Scientist: The target is an HTH cro/C1-type domain-containing protein from Deferribacterales: MDEYQDFLKRVSDNVKRMRLERGKTTEEIAFEALGHSSTAFVNQAENLKNGKHFNLKHLYLLAKYYECSIEVFLSDTDI

The starting antibody Fv, numbered sequentially along each chain, is: VH: EVQLQESGPSLVKPSQTLSLTCSVTGDSMSGGALSWIRKFPGNKLEYMGYIYGDGKTGYHPSLKSRISITRDTSKNQHYLQLSSVTTEDTATYYCANIPLEYWGEGTLVTVSA VL: DIVLTQSPATLSVTPGDSVSLSCRASQSVNVFLHWYQQKSHESPRLLIKYTSYSASGIPSRFSGSGSGTDFTLSINSVETEDFGMYFCQQSKRQPWTFGGGTKLEIK

The two are predicted to dock like this:
Amino acid sequence: MDEYQDFLKRVSDNVKRMRLERGKTTEEIAFEALGHSSTAFVNQAENLKNGKHFNLKHLYLLAKYYECSIEVFLSDTDI
Amino acid sequence: EVQLQESGPSLVKPSQTLSLTCSVTGDSMSGGALSWIRKFPGNKLEYMGYIYGDGKTGYHPSLKSRISITRDTSKNQHYLQLSSVTTEDTATYYCANIPLEYWGEGTLVTVSA
Amino acid sequence: DIVLTQSPATLSVTPGDSVSLSCRASQSVNVFLHWYQQKSHESPRLLIKYTSYSASGIPSRFSGSGSGTDFTLSINSVETEDFGMYFCQQSKRQPWTFGGGTKLEIK
């Protein structure tokens, strides 16, 4: 349980880092990468709020959007 | 498309502060992260540090006591200051985005008495 | 710091040859290994990102492979425009570091 929550935090932190590096807003990601019209999900998933997290489909779409390996979102990195 | 351009003096005396500007034009990088990299004589590249859109910075440990990276978002400009320079700081200085996809043209800075 | 060791330091080839450039990391960088080309008097140009993903506009003769600590940039059928310096760079850990470079030159 703690280990899984640590993994989810790592994924959320990686997604947020990738977005911030590129100067993208949560609206831009929701619309351009995920096909969503709402920023609420992206904000909640990046911060693990209200039980929200990125699933495999989200990570697949983000990897396509950033033209990178999905492993980027799963790996242990630092800022 | 994004374009980056470094500007500043080409000659700096030892013990002075090297100050460079990176001007960003084109589509929206003003909120994104920016890096400074330098290339020494002999083709050695060194990642100097970064500034994120939220103002968070990170610096190469060997430079931490002498380096400052700042920005002015209203001007789409980023700044590098390197204090107490020596001849060993002679290099071509580049700015680049993260993840180092767009690079400026580079500016040669010579540190000489 | 993660040290990237590139070999060979210089590679002399005839146009049309196929070549491989090596980058070895002092500790695992997972997939966070990138390749750049730099010709005389130019800025670095991103070729391959995240081990094996081509950057936009890069000819298909360039490819990347490897994992963890051992990485390779392959150039199939070298063209005269390919001569210059090649650098690897890791983004797994700050500070980000570059390899010492491989010079690709005409035999």

Colleague: All structures and binding effects here are computed rather than measured.

Scientist: Heavy Lys56 in CDR-H2 only grazes target Ile79. Would Lys56Val be a step backward?

Colleague: Yes, predicted binding worsens. Valine makes no lasting contact, though light Lys92 gains a salt bridge to target Asp76. The contacts don't explain the decline.

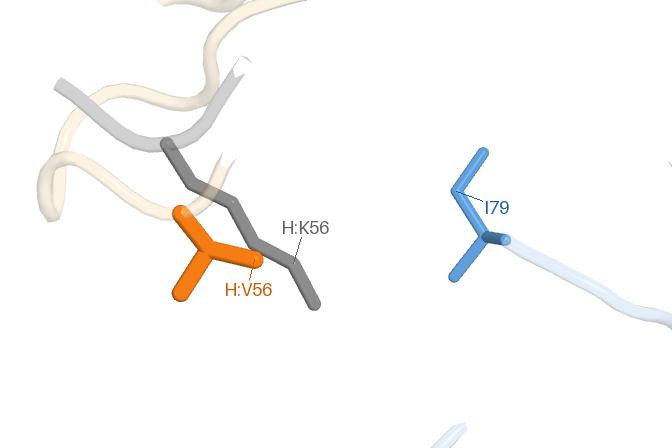
Heavy Lys56Val near target Ile79, with the old side chain gray, the new one orange and the target blue. In every panel, a dashed line is a polar contact in that particular model; the discussion ignores those that don't recur across predictions.

Scientist: Light Val31 in CDR-L1 rests against target Glu71. Would the Val31Tyr variant lose its grip?

Colleague: Yes, its modelled grip loosens sharply. No reliable pose emerges, so I can only suggest that the ring is too bulky here.

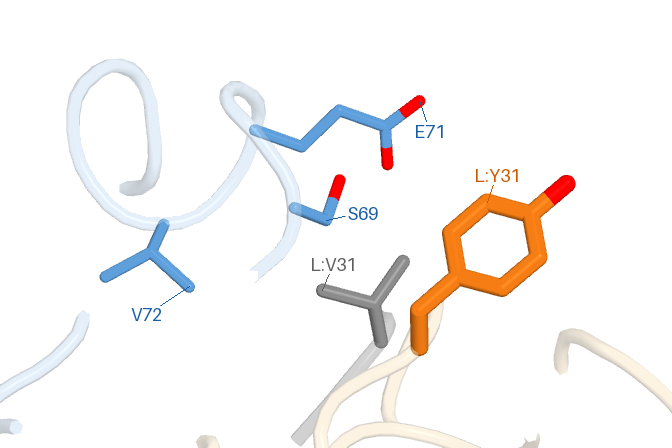
Light Val31Tyr with target Ser69, Glu71 and Val72.

Scientist: Neighboring light Asn30 hydrogen-bonds to target Ser75. Is Asn30Leu predicted to improve on the parent sequence?

Colleague: No, it is a large step backward, and the binder's placement becomes uncertain. A branched, greasy side chain may fit poorly at this polar spot.

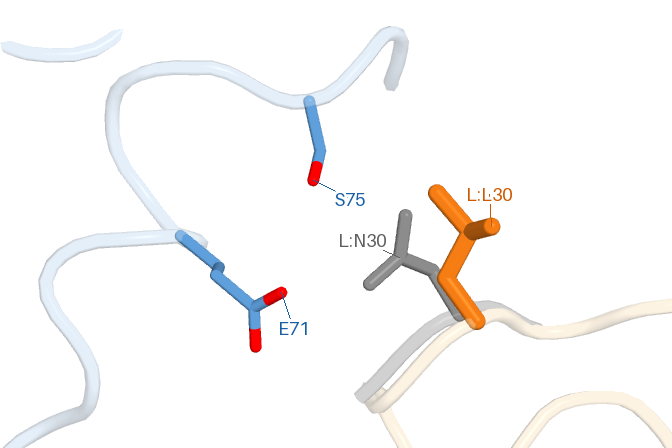
Light Asn30Leu, overlaid on the parent pose, with target Glu71 and Ser75.

Scientist: Heavy Gly53 in CDR-H2 has no stable target contact. Would Gly53Lys set the binder back?

Colleague: No, it is a predicted step forward and joins the parent sequence. Lysine makes no stable contact either. Its charge might favor this acidic surface from a distance, but that is conjecture.

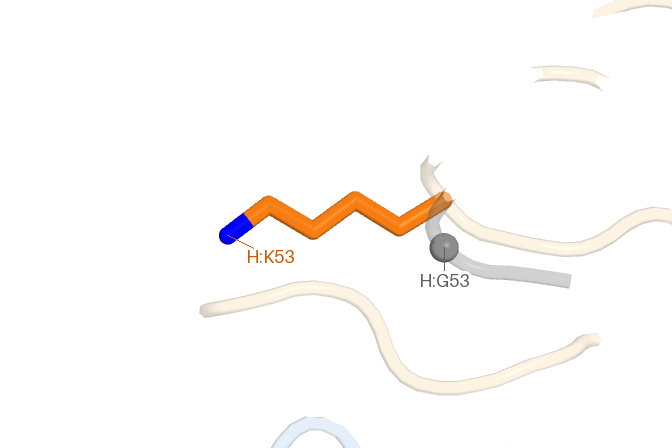
Heavy Gly53Lys, with no target residue close enough to draw.

Scientist: Light Arg93 in CDR-L3 forms a salt bridge with target Asp78. Would Arg93Met weaken the hold?

Colleague: Yes, the predicted hold is far weaker, with no dependable pose. Methionine is long but neutral, so the target's acidic tail probably favors a positive charge here.

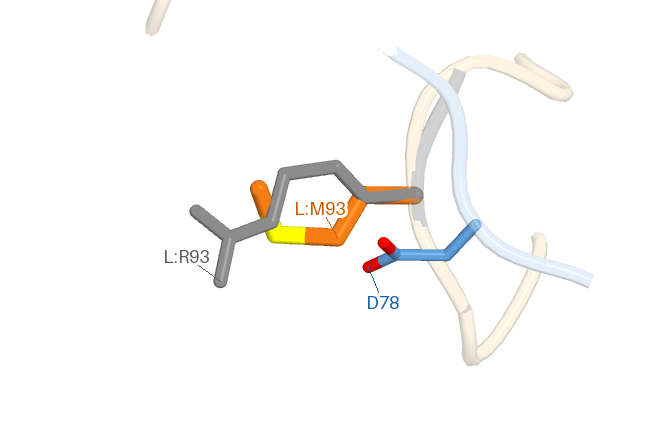
Light Arg93Met, overlaid on the parent pose, with target Asp78.

Scientist: Light Phe32 in CDR-L1 lies against target Val72, Ser75 and Thr77. Is Phe32Tyr expected to be an improvement?

Colleague: No, a major setback. Tyrosine hydrogen-bonds to target Arg17 and the Val72 backbone but stops touching Ser75. Light Tyr50 and Lys92 gain packing, while light Gln94 loses target Ile79. Accommodating the hydroxyl may shift the interface at a cost the new bonds cannot repay.

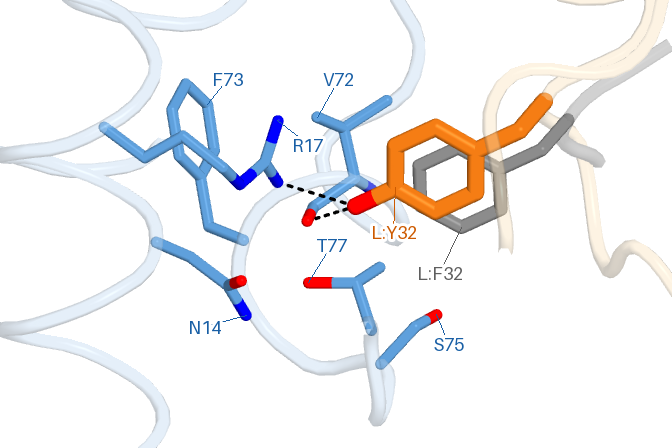
Light Phe32Tyr with target Arg17, Val72, Ser75 and Thr77.

Scientist: Heavy Ile98 in CDR-H3 touches target Glu21. Would Ile98Arg be a step backward?

Colleague: No, predicted binding improves, and the swap is kept. Arginine still packs against target Glu21 and adds a salt bridge to it, likely a better match for a carboxylate than hydrocarbon alone.

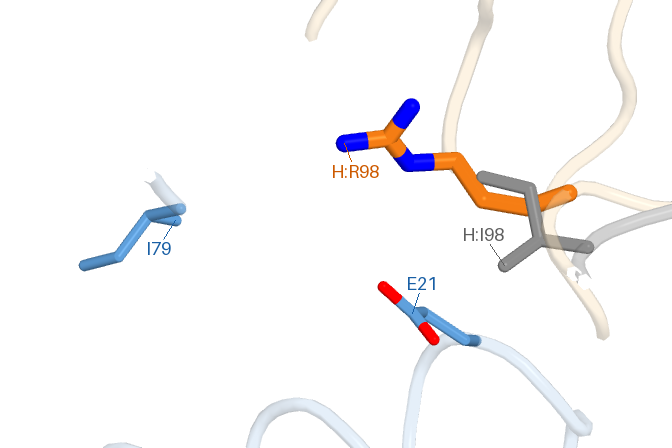
Heavy Ile98Arg with target Glu21 and Ile79.

Scientist: Light Tyr50 in CDR-L2 hydrogen-bonds to target Arg22 and sits against Cys68 and Val72. Would the Tyr50Gln variant lose grip?

Colleague: Yes, its computed grip loosens greatly. Glutamine touches target Ser69 and Val72 but gives up Arg22 and Cys68. Target Glu67 also loses its salt bridge with light Lys49 and its packing with light Tyr53. The tyrosine seems to support its neighbors' contacts too.

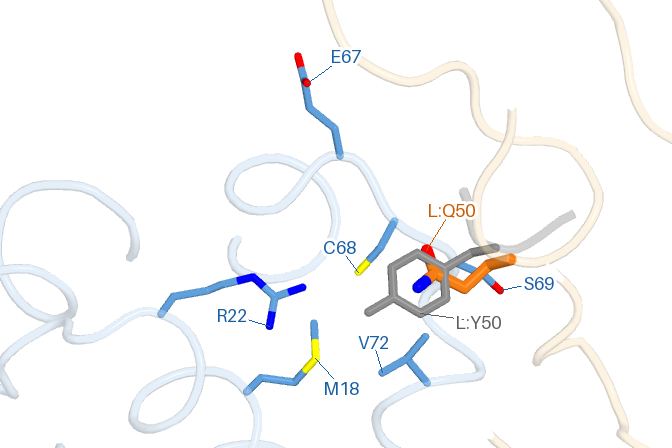
Light Tyr50Gln with target Arg22, Glu67, Cys68, Ser69 and Val72.

Scientist: Heavy Ser28 in CDR-H1 has no consistent partner on the target. Is Ser28Arg predicted to beat the parent sequence?

Colleague: No, they are roughly equal, so serine stays. Arginine merely brushes target Arg22, probably too lightly to matter.

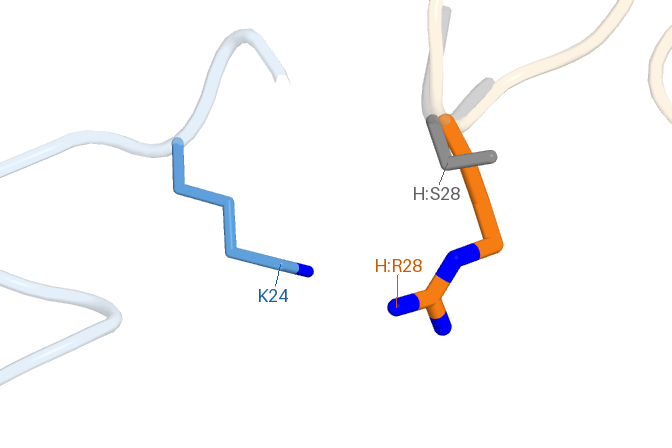
Heavy Ser28Arg with target Lys24.

Scientist: Heavy Ala33 in CDR-H1 shares a backbone-to-backbone hydrogen bond with target Glu21. Would Ala33Phe set us back?

Colleague: Yes, predicted binding worsens severely. The ring lies against target Glu21, but the backbone bond disappears. Although light Tyr50 gains target Met18, heavy Arg98, heavy Pro99 and light Gln94 each lose a contact. The added bulk plausibly prevents a close approach.

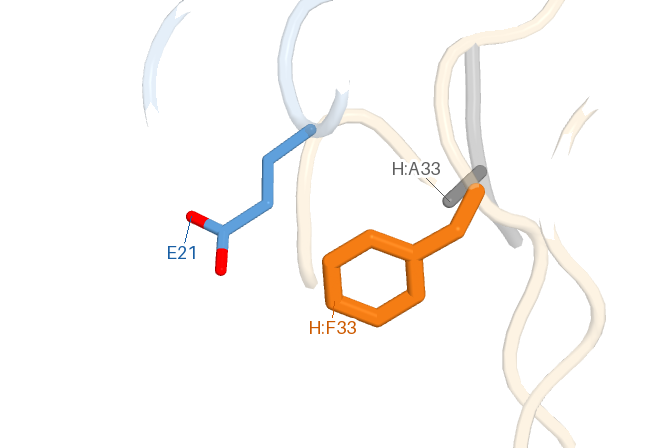
Heavy Ala33Phe with target Glu21.

Scientist: Light Trp96 in CDR-L3 makes no persistent target contact. Would Trp96Ile loosen the grip?

Colleague: No, the modelled grip tightens, and this swap carries forward. Isoleucine has no persistent contact either, but a light Gln94 hydrogen bond moves from the backbone of target Ile79 to that of Asp78. The smaller residue may let the loop settle differently.

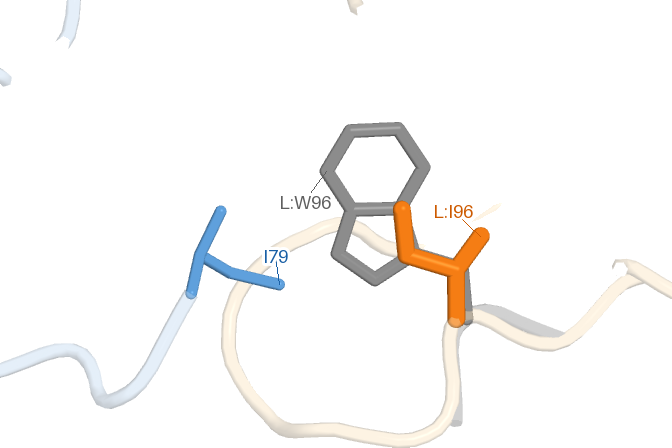
Light Trp96Ile with target Ile79.

Scientist: Back to light Asn30 and its hydrogen bond with target Ser75. Is Asn30Gly a predicted improvement?

Colleague: No, it is about level, and asparagine stays. Glycine loses that bond, while light Arg93 gains one to the target Asp76 backbone. The Ser75 bond looks dispensable, suggesting that leucine's problem is its own shape or greasiness.

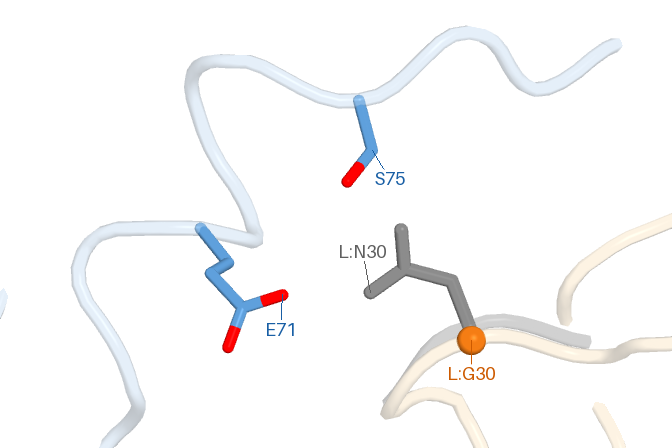
Light Asn30Gly with target Glu71 and Ser75.

Scientist: Light Gln94 in CDR-L3 touches target Asp78 and Ile79, hydrogen-bonding to Asp78 through both backbone and side chain. Would Gln94Val be a step backward?

Colleague: No, the prediction is more like standing still, so glutamine remains. Valine preserves the packing and the bond from its own backbone, which may be what matters here.

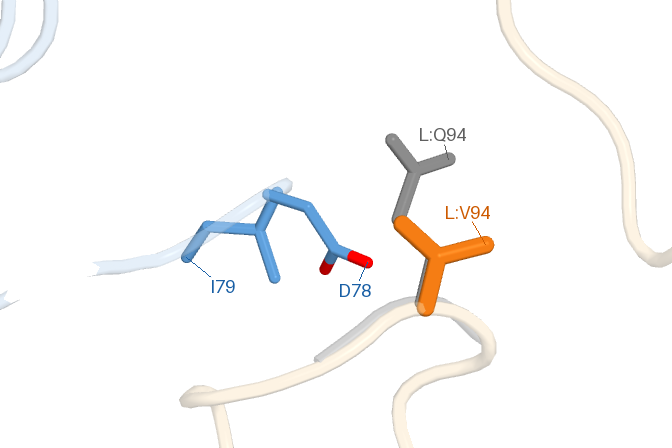
Light Gln94Val with target Asp78 and Ile79.

Scientist: Light Tyr53 in CDR-L2 lies across target Glu67, Cys68 and Ser69. Would the Tyr53Arg variant lose its hold?

Colleague: Yes, its expected hold is much weaker, and no trustworthy pose emerges. Despite the nearby glutamate, this target loop may need a flat ring more than a positive charge.

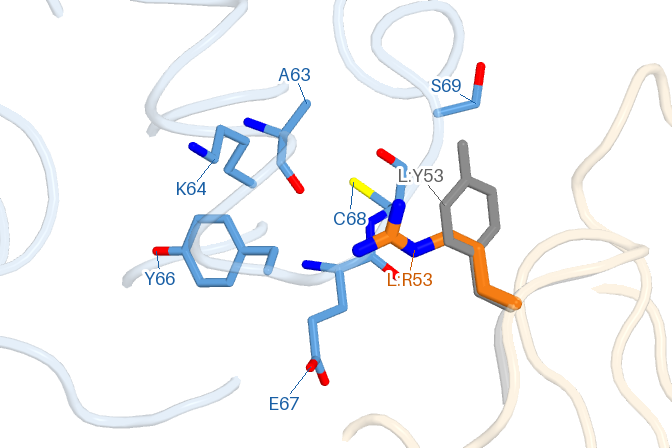
Light Tyr53Arg, overlaid on the parent pose, with target Glu67, Cys68 and Ser69.

Scientist: Consider light Tyr50 again, bonded to target Arg22 and touching Cys68 and Val72. Is Tyr50His predicted to improve on the parent sequence?

Colleague: No, it is a step backward. Histidine retains both packing contacts, but the Arg22 bond goes, as does light Lys49's salt bridge to target Glu67. As with glutamine, the missing reach of tyrosine's hydroxyl is a likely cause.

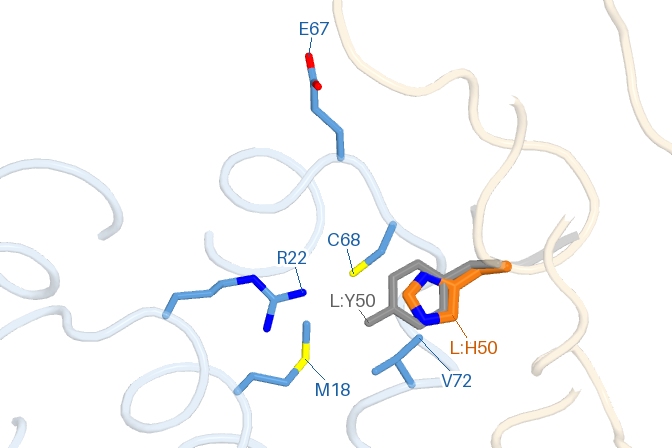
Light Tyr50His with target Arg22, Glu67, Cys68 and Val72.

Scientist: Heavy Tyr52 in CDR-H2 leans on target Leu20 and Glu21. Would Tyr52Ser be a setback?

Colleague: Yes, computed binding worsens greatly. Serine has no lasting contact, and heavy Ala33 loses its backbone bond to target Glu21. The ring probably braces the heavy chain against this helix.

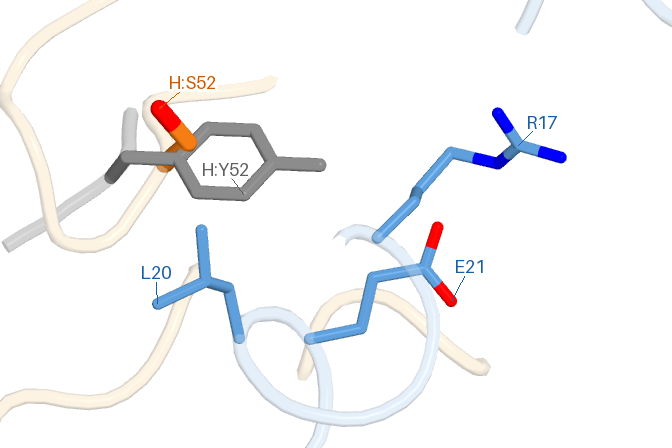
Heavy Tyr52Ser with target Arg17, Leu20 and Glu21.

Scientist: Heavy Pro99 in CDR-H3 nestles against target Glu21 and Arg22. Would the Pro99Asp variant lose grip?

Colleague: Yes, its predicted grip loosens sharply. Aspartate forms a salt bridge with target Arg22, but heavy Glu101 loses its own, and light-chain contacts rearrange. The swap apparently trades one bridge for another while sacrificing proline's packing and rigidity.

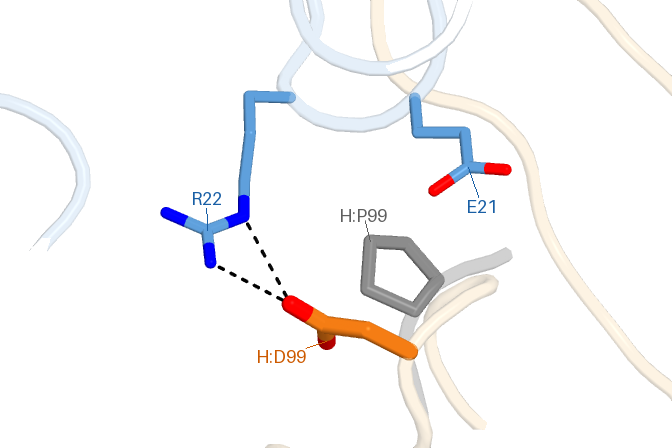
Heavy Pro99Asp with target Glu21 and Arg22.

Scientist: At that same proline against target Glu21 and Arg22, is heavy Pro99Asn expected to improve on the parent sequence?

Colleague: No, it falls far behind, with no reliable pose. Since a neutral replacement also suffers, losing proline's shape probably matters more than charge.

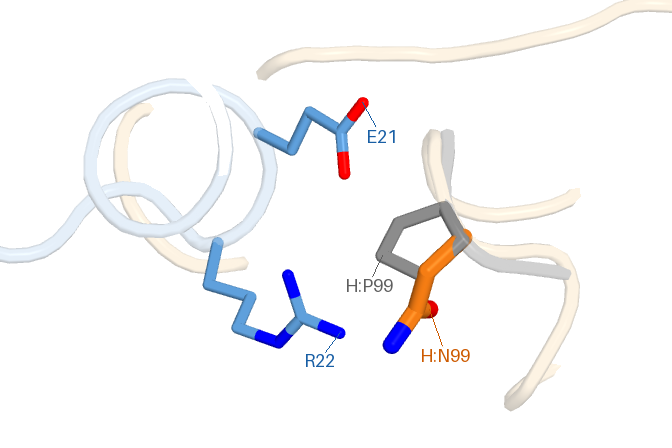
Heavy Pro99Asn, overlaid on the parent pose, with target Glu21 and Arg22.

Scientist: Which design comes out best?

Colleague: The one carrying heavy Gly53Lys/Ile98Arg and light Trp96Ile, predicted to be far better than the start, with a confidently modelled interface: VH: EVQLQESGPSLVKPSQTLSLTCSVTGDSMSGGALSWIRKFPGNKLEYMGYIYKDGKTGYHPSLKSRISITRDTSKNQHYLQLSSVTTEDTATYYCANRPLEYWGEGTLVTVSA VL: DIVLTQSPATLSVTPGDSVSLSCRASQSVNVFLHWYQQKSHESPRLLIKYTSYSASGIPSRFSGSGSGTDFTLSINSVETEDFGMYFCQQSKRQPITFGGGTKLEIK

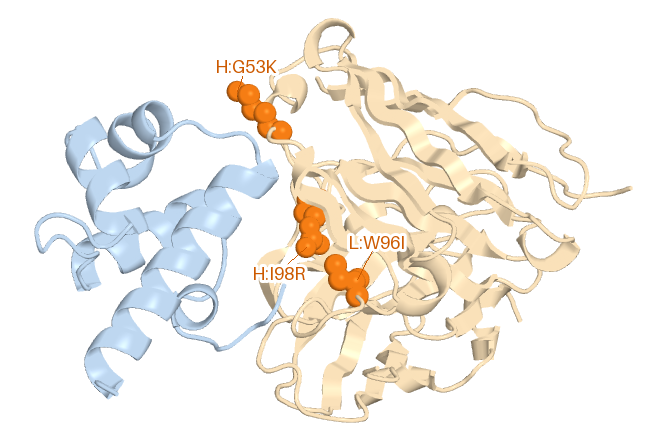
The final complex, with the target pale blue, the binder pale orange and the changed side chains as orange spheres.

Scientist: What does this target want from a binder?

Colleague: At the target helix bearing Leu20, Glu21 and Arg22, the predictions favor small heavy Ala33, aromatic heavy Tyr52 and rigid heavy Pro99, with heavy Glu101 pairing with Arg22. Arginine is preferred at heavy 98, although the final model shows only its packing, without the salt bridge.

Along target Glu67 to Thr77, they favor the light chain's compact Val31 and aromatic Phe32, Tyr50 and Tyr53, with light Lys49 bridging to Glu67. The acidic tail suits positive light Arg93, which finally pairs with target Asp76. Heavy Lys53 and light Ile96 appear to help indirectly.

The predictions argue against rings at heavy 33 or light 31, leucine at light 30, and replacing the contacting aromatics or proline, even when the swap offers a new hydrogen bond or salt bridge.